Scientist: What is the starting design, and how does it sit? The target is an HTH cro/C1-type domain-containing protein from Halodesulfovibrio, and the binder is an antibody Fv, numbered sequentially along each chain.

Target: MATIAGRNRKPWAIREYLHGQGHTMASVAKEIGVSAVQVRKTIVGDDDSQRVLAALIELGCPRKVLSLPDSMKMKQAV

Starting design: VH: QVQLKESGPGLVAPSQSLSITCTVSGLSLSTNSSNWVRQPPGKGLEWLGMIGVDGETTYNSTLKSRLSISKDNSKSQIFLKMNSLQTIDDARYYCVRAGKRGHRFAYWGQGTLVTVSA VL: QAVVTQESALTTSPGETVTLTCRSSTGAITFLTSANWVQEKPDHLFTGLIGAFGKRVPGVPARFSGSLIGDKAALTITGAQTEDEAIYFCALTRNGIAVFGGGTKLTVL

The two are predicted to dock like this:
């Protein structure tokens, strides 16, 4: 079942962006130390993993296709 | 081969606006984000802001009220506008293009020197 | 606003391994933070070295590696060379915002 934020995530656009960057769900999973299942669940909107969403942000994935949960929309210092 | 070239006014009178154009070749603006960074003489780097692939902007919070970043994907151009310049804004201004795989500051232009002087 | 702190200067010798560090005034670096490393050589020649996930920009020599260690980001040069004499900036990024450190002048003697 999709999370509240995940309902509006655009999985096709996210996957196309990753492919254009030379990434797959598996390669992102390897880089950030999580399972490929967790990456897929987050991309399709069944989960709101902050680790996965932060990685997608740092890869430059457009915010409008990510549909970030409220916990990630706050301005934060580095 | 990725190339970036900044074109700016050189000299700006105090309280006036700065406009700089960055022309990019070798990579599409629709695939990766672009940043503006400046370096005052003899000092370090200061990030000004970023424009993402979808045109969404993020700015340095201390400068946000004076900054505007935009782009034209069809012309491969990125634009910086900064208002109300003072001598503290003297710097070399750089256009910086992200690379693939999260390389946010991968490719740099040569920079354009901006001096604020009466 | 966060302040990003780097060593002001470091000296090494050819063949030695040297590590430059970078930390945020707001405390420990978490998995939500990315570190990017940039090299400045004369005259105003900037090149990206390391991006998110510690990945080198294409063409950057393998002796450069990036990591997040404890509360710091680190750039390690394994087997420093004389041409590595330069100023090295880190940028800590999170949620689109970037903050550059003050830069480390690396001297190779």
């Amino acid at each position: 079942m999709a999370t509240i934020a995940g309902r509006n995530r655009k999985p096709w656009a996210i996957r196309e962006y990753l492919h254009g960057q030379g990434h797959t769900m598996a390669s992102v999973a390897k880089e950030i130390g999580v399972s490929a299942v967790q990456v897929r669940k987050t991309i399709v909107g069944d989960d709101d993993s902050q680790r996965v969403l932060a990685a997608l942000i740092e890869l430059g994935c457009p915010r409008k296709v990510l549909s970030l949960p409220d916990s990630m929309k706050m301005k934060q210092a580095v | 081969q990725v190339q970036l070239k900044e074109s700016g006014p050189g000299l700006v009178a105090p309280s006036q606006s700065l406009s700089i154009t960055c022309t990019v070749s070798g990579l599409s603006l629709s695939t990766n984000s672009s940043n503006w960074v400046r370096q005052p003489p003899g000092k370090g780097l200061e990030w000004l802001g970023m424009i993402g692939v979808d045109g969404e902007t993020t700015y340095n919070s201390t400068l946000k009220s004076r900054l505007s970043i935009s782009k034209d994907n069809s012309k491969s151009q990125i634009f910086l506008k900064m208002n109300s310049l003072q001598t503290i804004d003297d710097a070399r201004y750089y256009c910086v293009r992200a690379g693939k795989r999260g390389h946010r500051f991968a490719y740099w232009g040569q920079g354009t020197l901006v001096t604020v002087s009466a | 606003q966060a302040v990003v702190t780097q060593e002001s200067a470091l000296t090494t010798s050819p063949g030695e391994t040297v590590t430059l560090t970078c930390r945020s005034s707001t405390g420990a670096i978490t998995f939500l933070t990315s570190a990017n490393w940039v090299q400045e050589k004369p005259d105003h020649l900037f090149t990206g070295l390391i991006g998110a996930f510690g990945k080198r920009v294409p063409g950057v020599p393998a002796r450069f590696s990036g990591s997040l260690i404890g509360d710091k980001a680190a750039l390690t040069i394994t087997g420093a060379q004389t041409e590595d004499e330069a100023i090295y900036f880190c940028a800590l990024t999170r949620n689109g915002i970037a903050v550059f450190g003050g830069g480390t002048k690396l001297t190779v003697l």

Colleague: Every structure here is computed, and every verdict on binding is a prediction rather than a measurement. The heavy-chain loops meet the target around Q21 and P62 to K64. The light-chain loops cover target E31, I32 and the helix from Q50 to L59, and hold the tail at V78.

Scientist: What does heavy-chain E56->W do?

Colleague: E56, in CDR-H2, lies against target R63. The mutant comes out ahead in the prediction and becomes the parent sequence. Tryptophan keeps that contact, and heavy-chain D54 gains hydrogen bonds with the backbone of target R63 and K64, though heavy-chain R101 loses its bonds to Q21 and G22. The broad ring may settle the loop against the arginine.

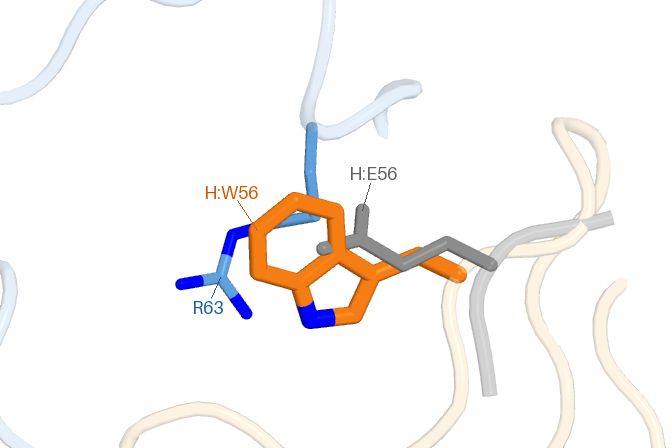
Heavy-chain E56->W beside target R63, with the old side chain gray, the new one orange and target residues blue. Here and below, any dashes link polar atoms that lie close in one sampled model; only those that persist from model to model count as bonds in the text.

Scientist: And light-chain F53->H?

Colleague: F53, in CDR-L2, rests on target I32, A55, E58 and L59. Predicted binding is far weaker, with no reliable placement. This largely hydrophobic patch probably suits a smaller, polar ring poorly.

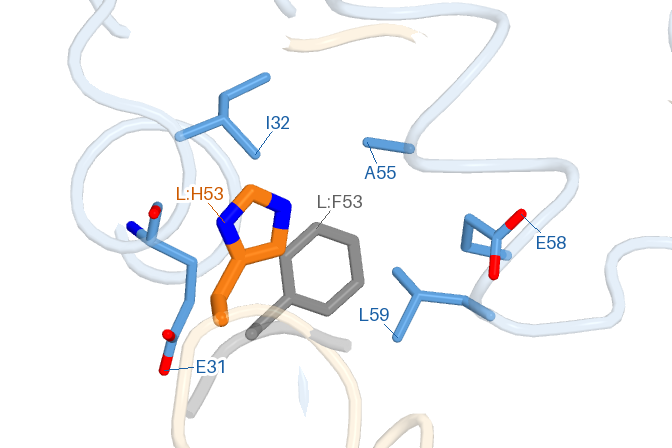
Light-chain F53->H, overlaid on the parent's pose, with target I32, A55 and L59.

Scientist: How about light-chain T93->H + N95->P?

Colleague: In CDR-L3, T93 hydrogen-bonds to target E58, while N95 only brushes that area. The modelled interface deteriorates sharply, and the pose is uncertain. Histidine may break the bond, or proline may distort the loop.

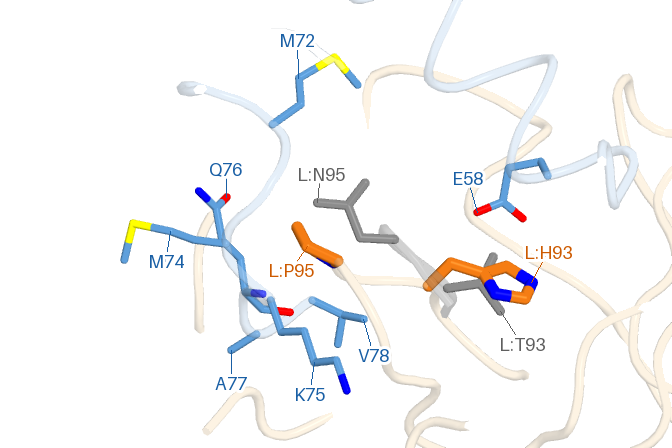
Light-chain T93->H + N95->P, overlaid on the parent's pose, near target E58 and M72.

Scientist: What happens with heavy-chain R101->I?

Colleague: In the parent sequence, this CDR-H3 arginine forms a salt bridge with target E31. The mutant falls far behind in the prediction and has no dependable pose. A branched hydrophobic side chain seems ill suited to these polar surroundings.

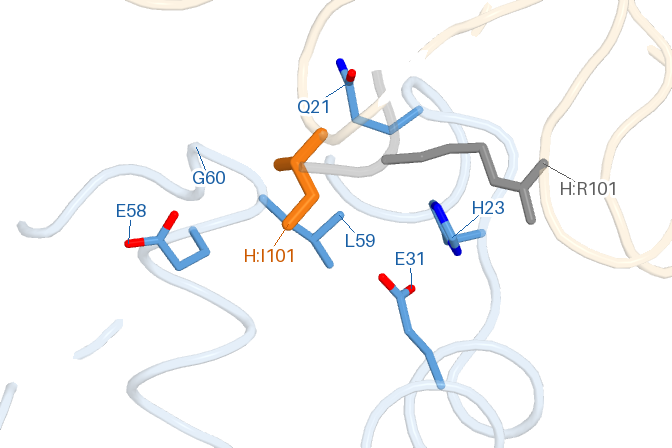
Heavy-chain R101->I near target Q21, H23 and E31.

Scientist: Take heavy-chain D54->R + light-chain T26->W.

Colleague: D54 holds target P62 to K64, and T26, in CDR-L1, bonds to the backbone of target V78. The modelled interaction gets much weaker. The pose changes, with R54 at target E16 and W26 making no lasting contact. Target R63 and K64 may repel the arginine, though tryptophan could contribute too.

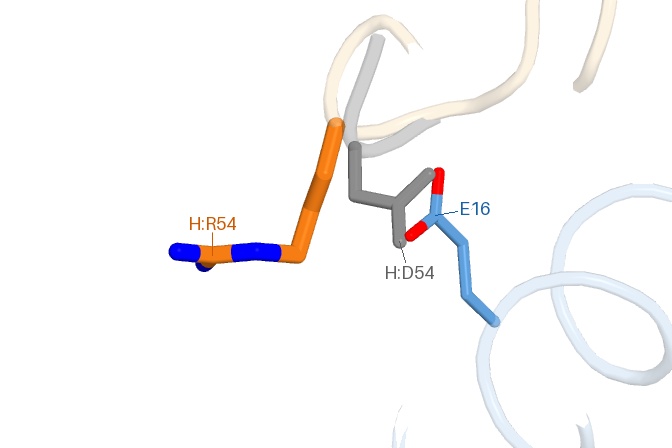
Heavy-chain D54->R near target E16, with the old binder overlaid on the new pose.

Scientist: And heavy-chain G99->R + light-chain N95->P?

Colleague: G99 grazes target Q21, and N95 skims E58 and R63. Binding is predicted to be far weaker, and no clear pose emerges. Proline has now featured in two such losses, but never alone, and arginine could crowd CDR-H3.

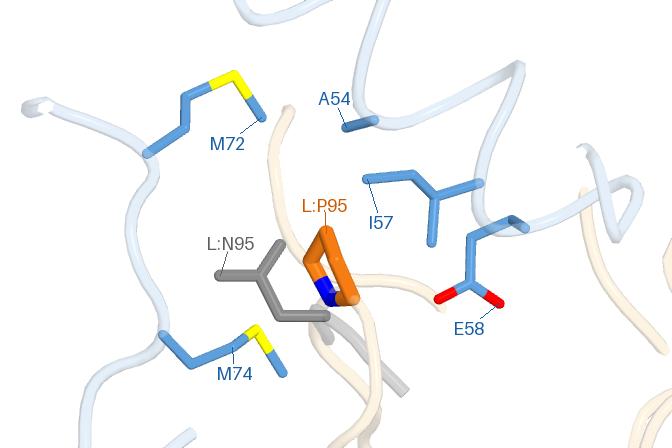
Light-chain N95->P near target I57, E58 and M72.

Scientist: What about heavy-chain V53->L + R101->K?

Colleague: V53 touches target P62, and R101 pairs with E31. The prediction is essentially level, so the parent sequence stays. Leucine also reaches target Y17, while lysine lies along Q21 to H23, its backbone bonding to Q21. These contacts may offset the lost salt bridge.

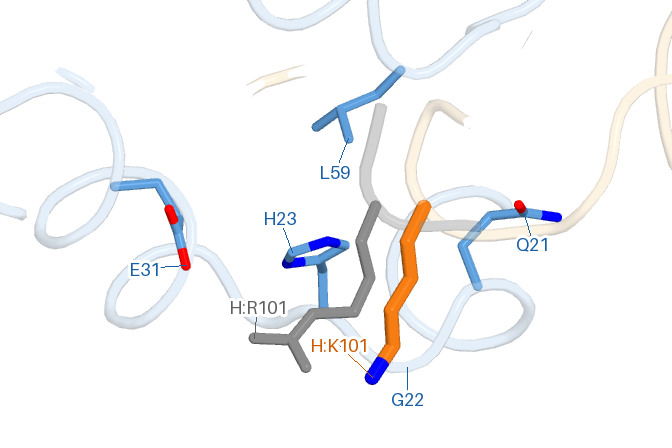
Heavy-chain R101->K near target Q21, G22, H23 and E31.

Scientist: What does light-chain F53->Y do?

Colleague: F53 covers the patch around target I32, A55 and L59. The mutant is predicted to bind much more weakly and cannot be placed reliably. Tyrosine adds only a hydroxyl, so the site probably lacks room or a partner for it.

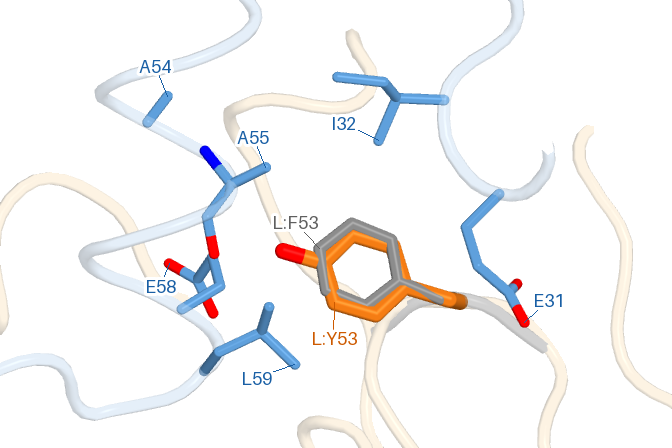
Light-chain F53->Y, overlaid on the parent's pose, with target I32, A55 and L59.

Scientist: And heavy-chain T57->S + G102->E?

Colleague: T57 has no regular contact, and G102 sits just at the edge of target E58 and L59. The modelled interface deteriorates badly, leaving the pose in doubt. A glutamate near E58 could bring repulsion and crowding, although neither change appears alone.

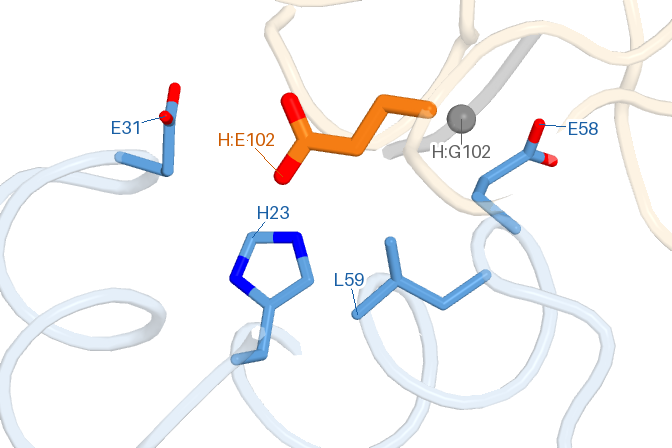
Heavy-chain G102->E, overlaid on the parent's pose, near target E58 and L59.

Scientist: How does light-chain T26->S fare?

Colleague: T26 hydrogen-bonds to the backbone of target V78. Predicted binding hardly moves, and the parent sequence stays. Serine makes no persistent contact, and the salt bridge from heavy-chain R101 to target E31 also goes, suggesting that neither interaction is essential.

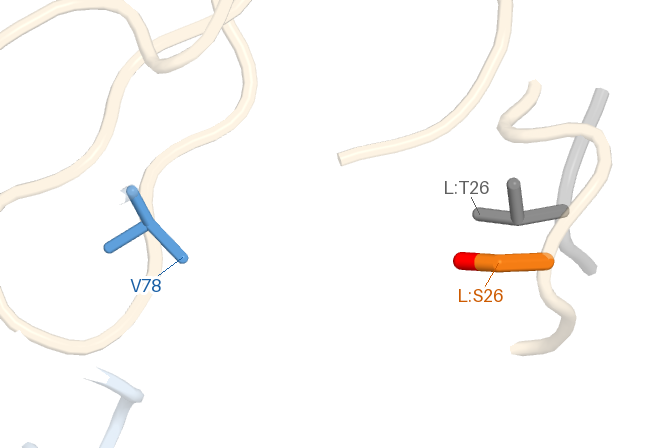
Light-chain T26->S beside target V78.

Scientist: What about heavy-chain V53->L + W56->D?

Colleague: V53 meets target P62, and W56 leans on R63. This mutant comes out behind in the prediction. Leucine adds target Y17, but aspartate scarcely reaches R63, and heavy-chain D54 loses its bonds with the target backbone. Opposite charge alone apparently cannot replace the ring here.

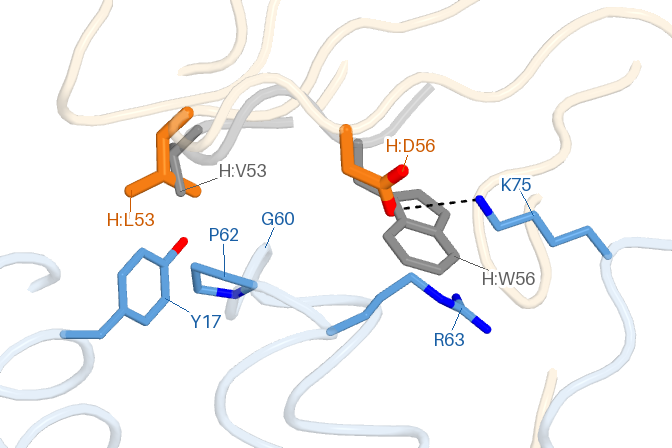
Heavy-chain V53->L + W56->D near target Y17, P62 and R63.

Scientist: And heavy-chain T58->D + R101->K?

Colleague: T58, in CDR-H2, has no stable contact, and R101 pairs with target E31. The modelled interaction gets stronger, and both changes enter the parent sequence. D58 forms a salt bridge with target R63, and K101 again lies along Q21 to H23. Since the earlier lysine mutant was level, the new bridge is a plausible cause, though it is not isolated.

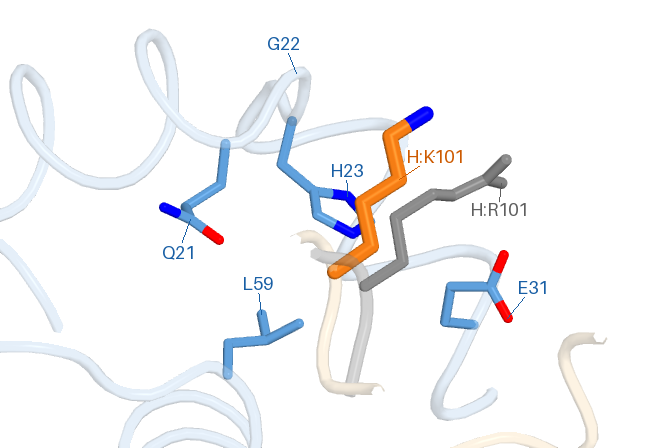
Heavy-chain R101->K beside target Q21, G22 and H23.

Scientist: What comes of heavy-chain V53->L + light-chain F53->H?

Colleague: The valine now touches target Y17 and P62, and the phenylalanine E31, I32, A55 and L59. Predicted binding is far weaker. Leucine keeps the valine's contacts, whereas histidine only grazes E31 and I32. Lost hydrophobic contact is the likely reason, matching histidine's result alone.

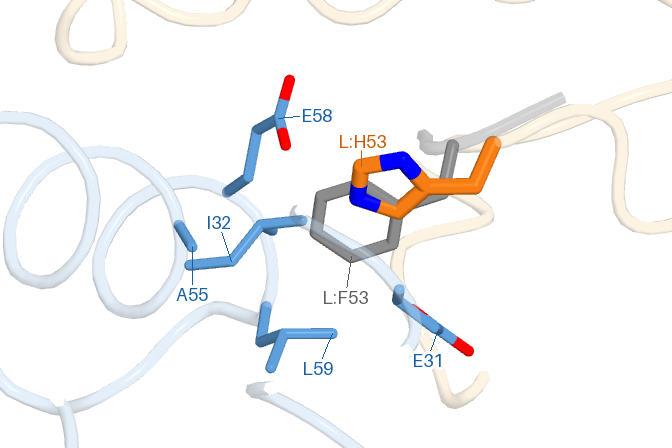
Light-chain F53->H with target E31, I32, A55 and L59.

Scientist: And heavy-chain D54->E + light-chain T26->R?

Colleague: D54 bonds with the backbone of target R63 and K64, and T26 with that of V78. The mutant lands far behind in the prediction. Glutamate keeps the R63 bond but loses those to K64, while arginine rests against target A77 and V78. The longer acid may fit poorly, but the blame could be shared.

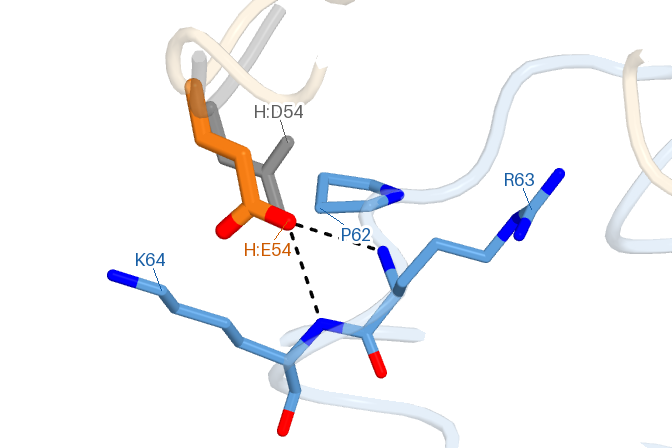
Heavy-chain D54->E beside target P62, R63 and K64.

Scientist: What about light-chain L32->Y + G96->N?

Colleague: L32, in CDR-L1, touches target Q50, and G96, in CDR-L3, brushes I57 and R63. The mutant is predicted to bind more tightly and becomes the parent sequence. Tyrosine hydrogen-bonds to Q50 and reaches M72, while N96 stays peripheral. Heavy-chain N32 also gains a bond to target Q21, and light-chain N95 to R63. Tyrosine's reach and hydroxyl may help, though asparagine could be shaping its loop.

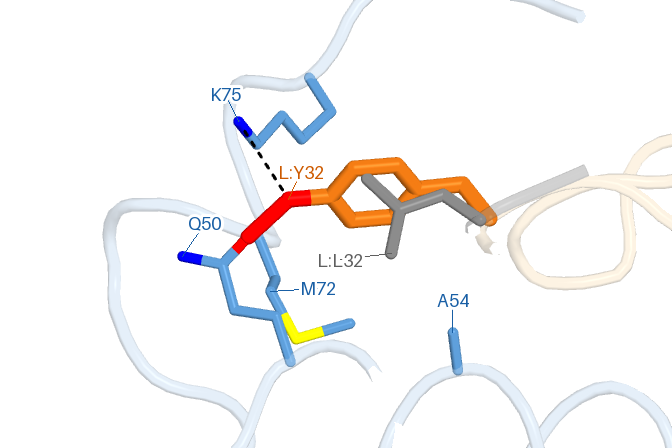
Light-chain L32->Y near target Q50 and M72.

Scientist: How about heavy-chain W56->Q + light-chain K55->R?

Colleague: W56 lies against target R63, and K55 forms a salt bridge with E31. The modelled interface deteriorates. Arginine preserves the bridge, but glutamine hardly meets R63, and heavy-chain D54 again loses its bonds with the target backbone. That supports the idea that tryptophan steadies this loop.

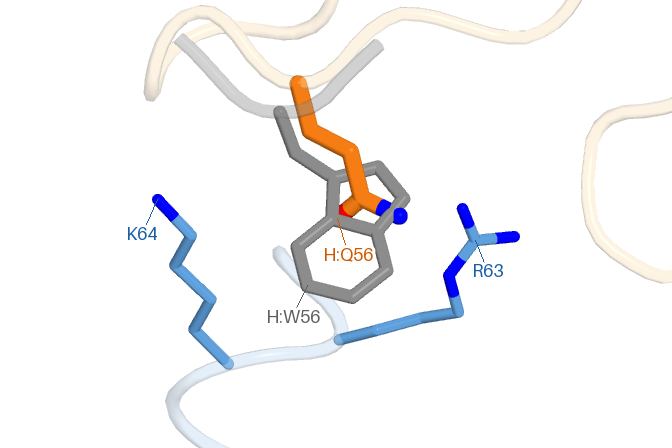
Heavy-chain W56->Q near target R63 and K64.

Scientist: And heavy-chain D54->E + light-chain Y32->W?

Colleague: D54 grips target P62 to K64, while Y32 bonds to Q50 and touches M72. The modelled interaction gets much weaker, with no trustworthy pose. Both side chains grow and the hydroxyl disappears, so either change could be responsible.

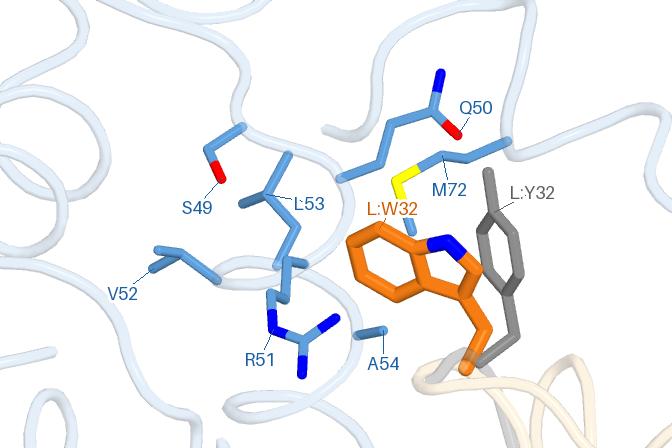
Light-chain Y32->W, overlaid on the parent's pose, near target Q50 and M72.

Scientist: What does heavy-chain D54->G + light-chain F31->Y do?

Colleague: D54 bonds along target R63 and K64, and F31 rests on Q50, R51 and A54. The prediction puts this mutant far behind and leaves its placement unresolved. Glycine removes the side chain that bonds to the target, which is a plausible cause, but tyrosine's effect is unknown.

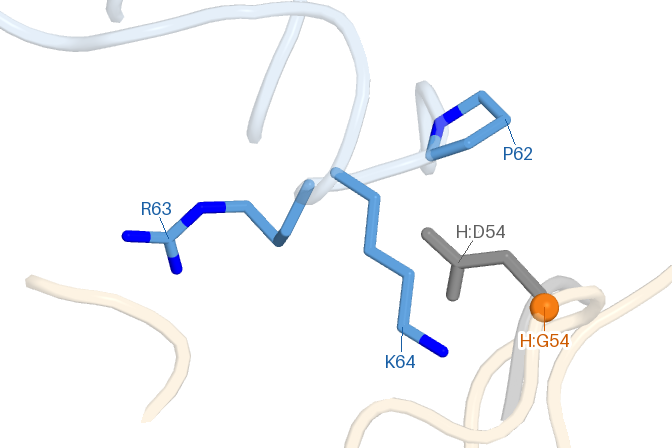
Heavy-chain D54->G, overlaid on the parent's pose, beside target P62, R63 and K64.

Scientist: Which design is best overall?

Colleague: The one carrying heavy-chain E56->W + T58->D + R101->K and light-chain L32->Y + G96->N. It comes out far ahead of the start in the prediction, with a confidently modelled interface.

Final design: VH: QVQLKESGPGLVAPSQSLSITCTVSGLSLSTNSSNWVRQPPGKGLEWLGMIGVDGWTDYNSTLKSRLSISKDNSKSQIFLKMNSLQTIDDARYYCVRAGKKGHRFAYWGQGTLVTVSA VL: QAVVTQESALTTSPGETVTLTCRSSTGAITFYTSANWVQEKPDHLFTGLIGAFGKRVPGVPARFSGSLIGDKAALTITGAQTEDEAIYFCALTRNNIAVFGGGTKLTVL

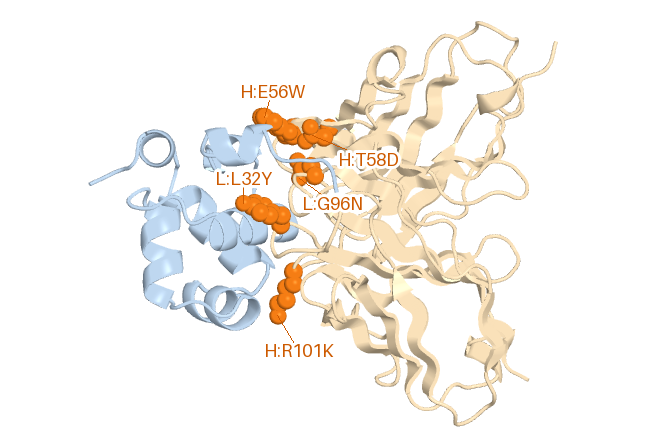
The whole final complex, with the target pale blue, the binder pale orange and side chains that differ from the start as orange spheres.

Scientist: So what does this target want from a binder?

Colleague: Around target P62 to K64, the predictions favor a short acid at heavy-chain 54, tryptophan at 56 and probably aspartate at 58. Near target Q21 to H23, they favor a long, basic side chain at heavy-chain 101. The target's I32, A55 and L59 patch suits phenylalanine at light-chain 53. The favored design also offers light-chain Y32 to target Q50, T93 to E58 and K55 to E31.

The predictions argue most directly against histidine or tyrosine at light-chain 53 and isoleucine at heavy-chain 101. On the less certain evidence of paired changes, they also disfavor replacing heavy-chain D54 or W56, putting proline at light-chain 95, and placing large, charged side chains at heavy-chain G99 or G102.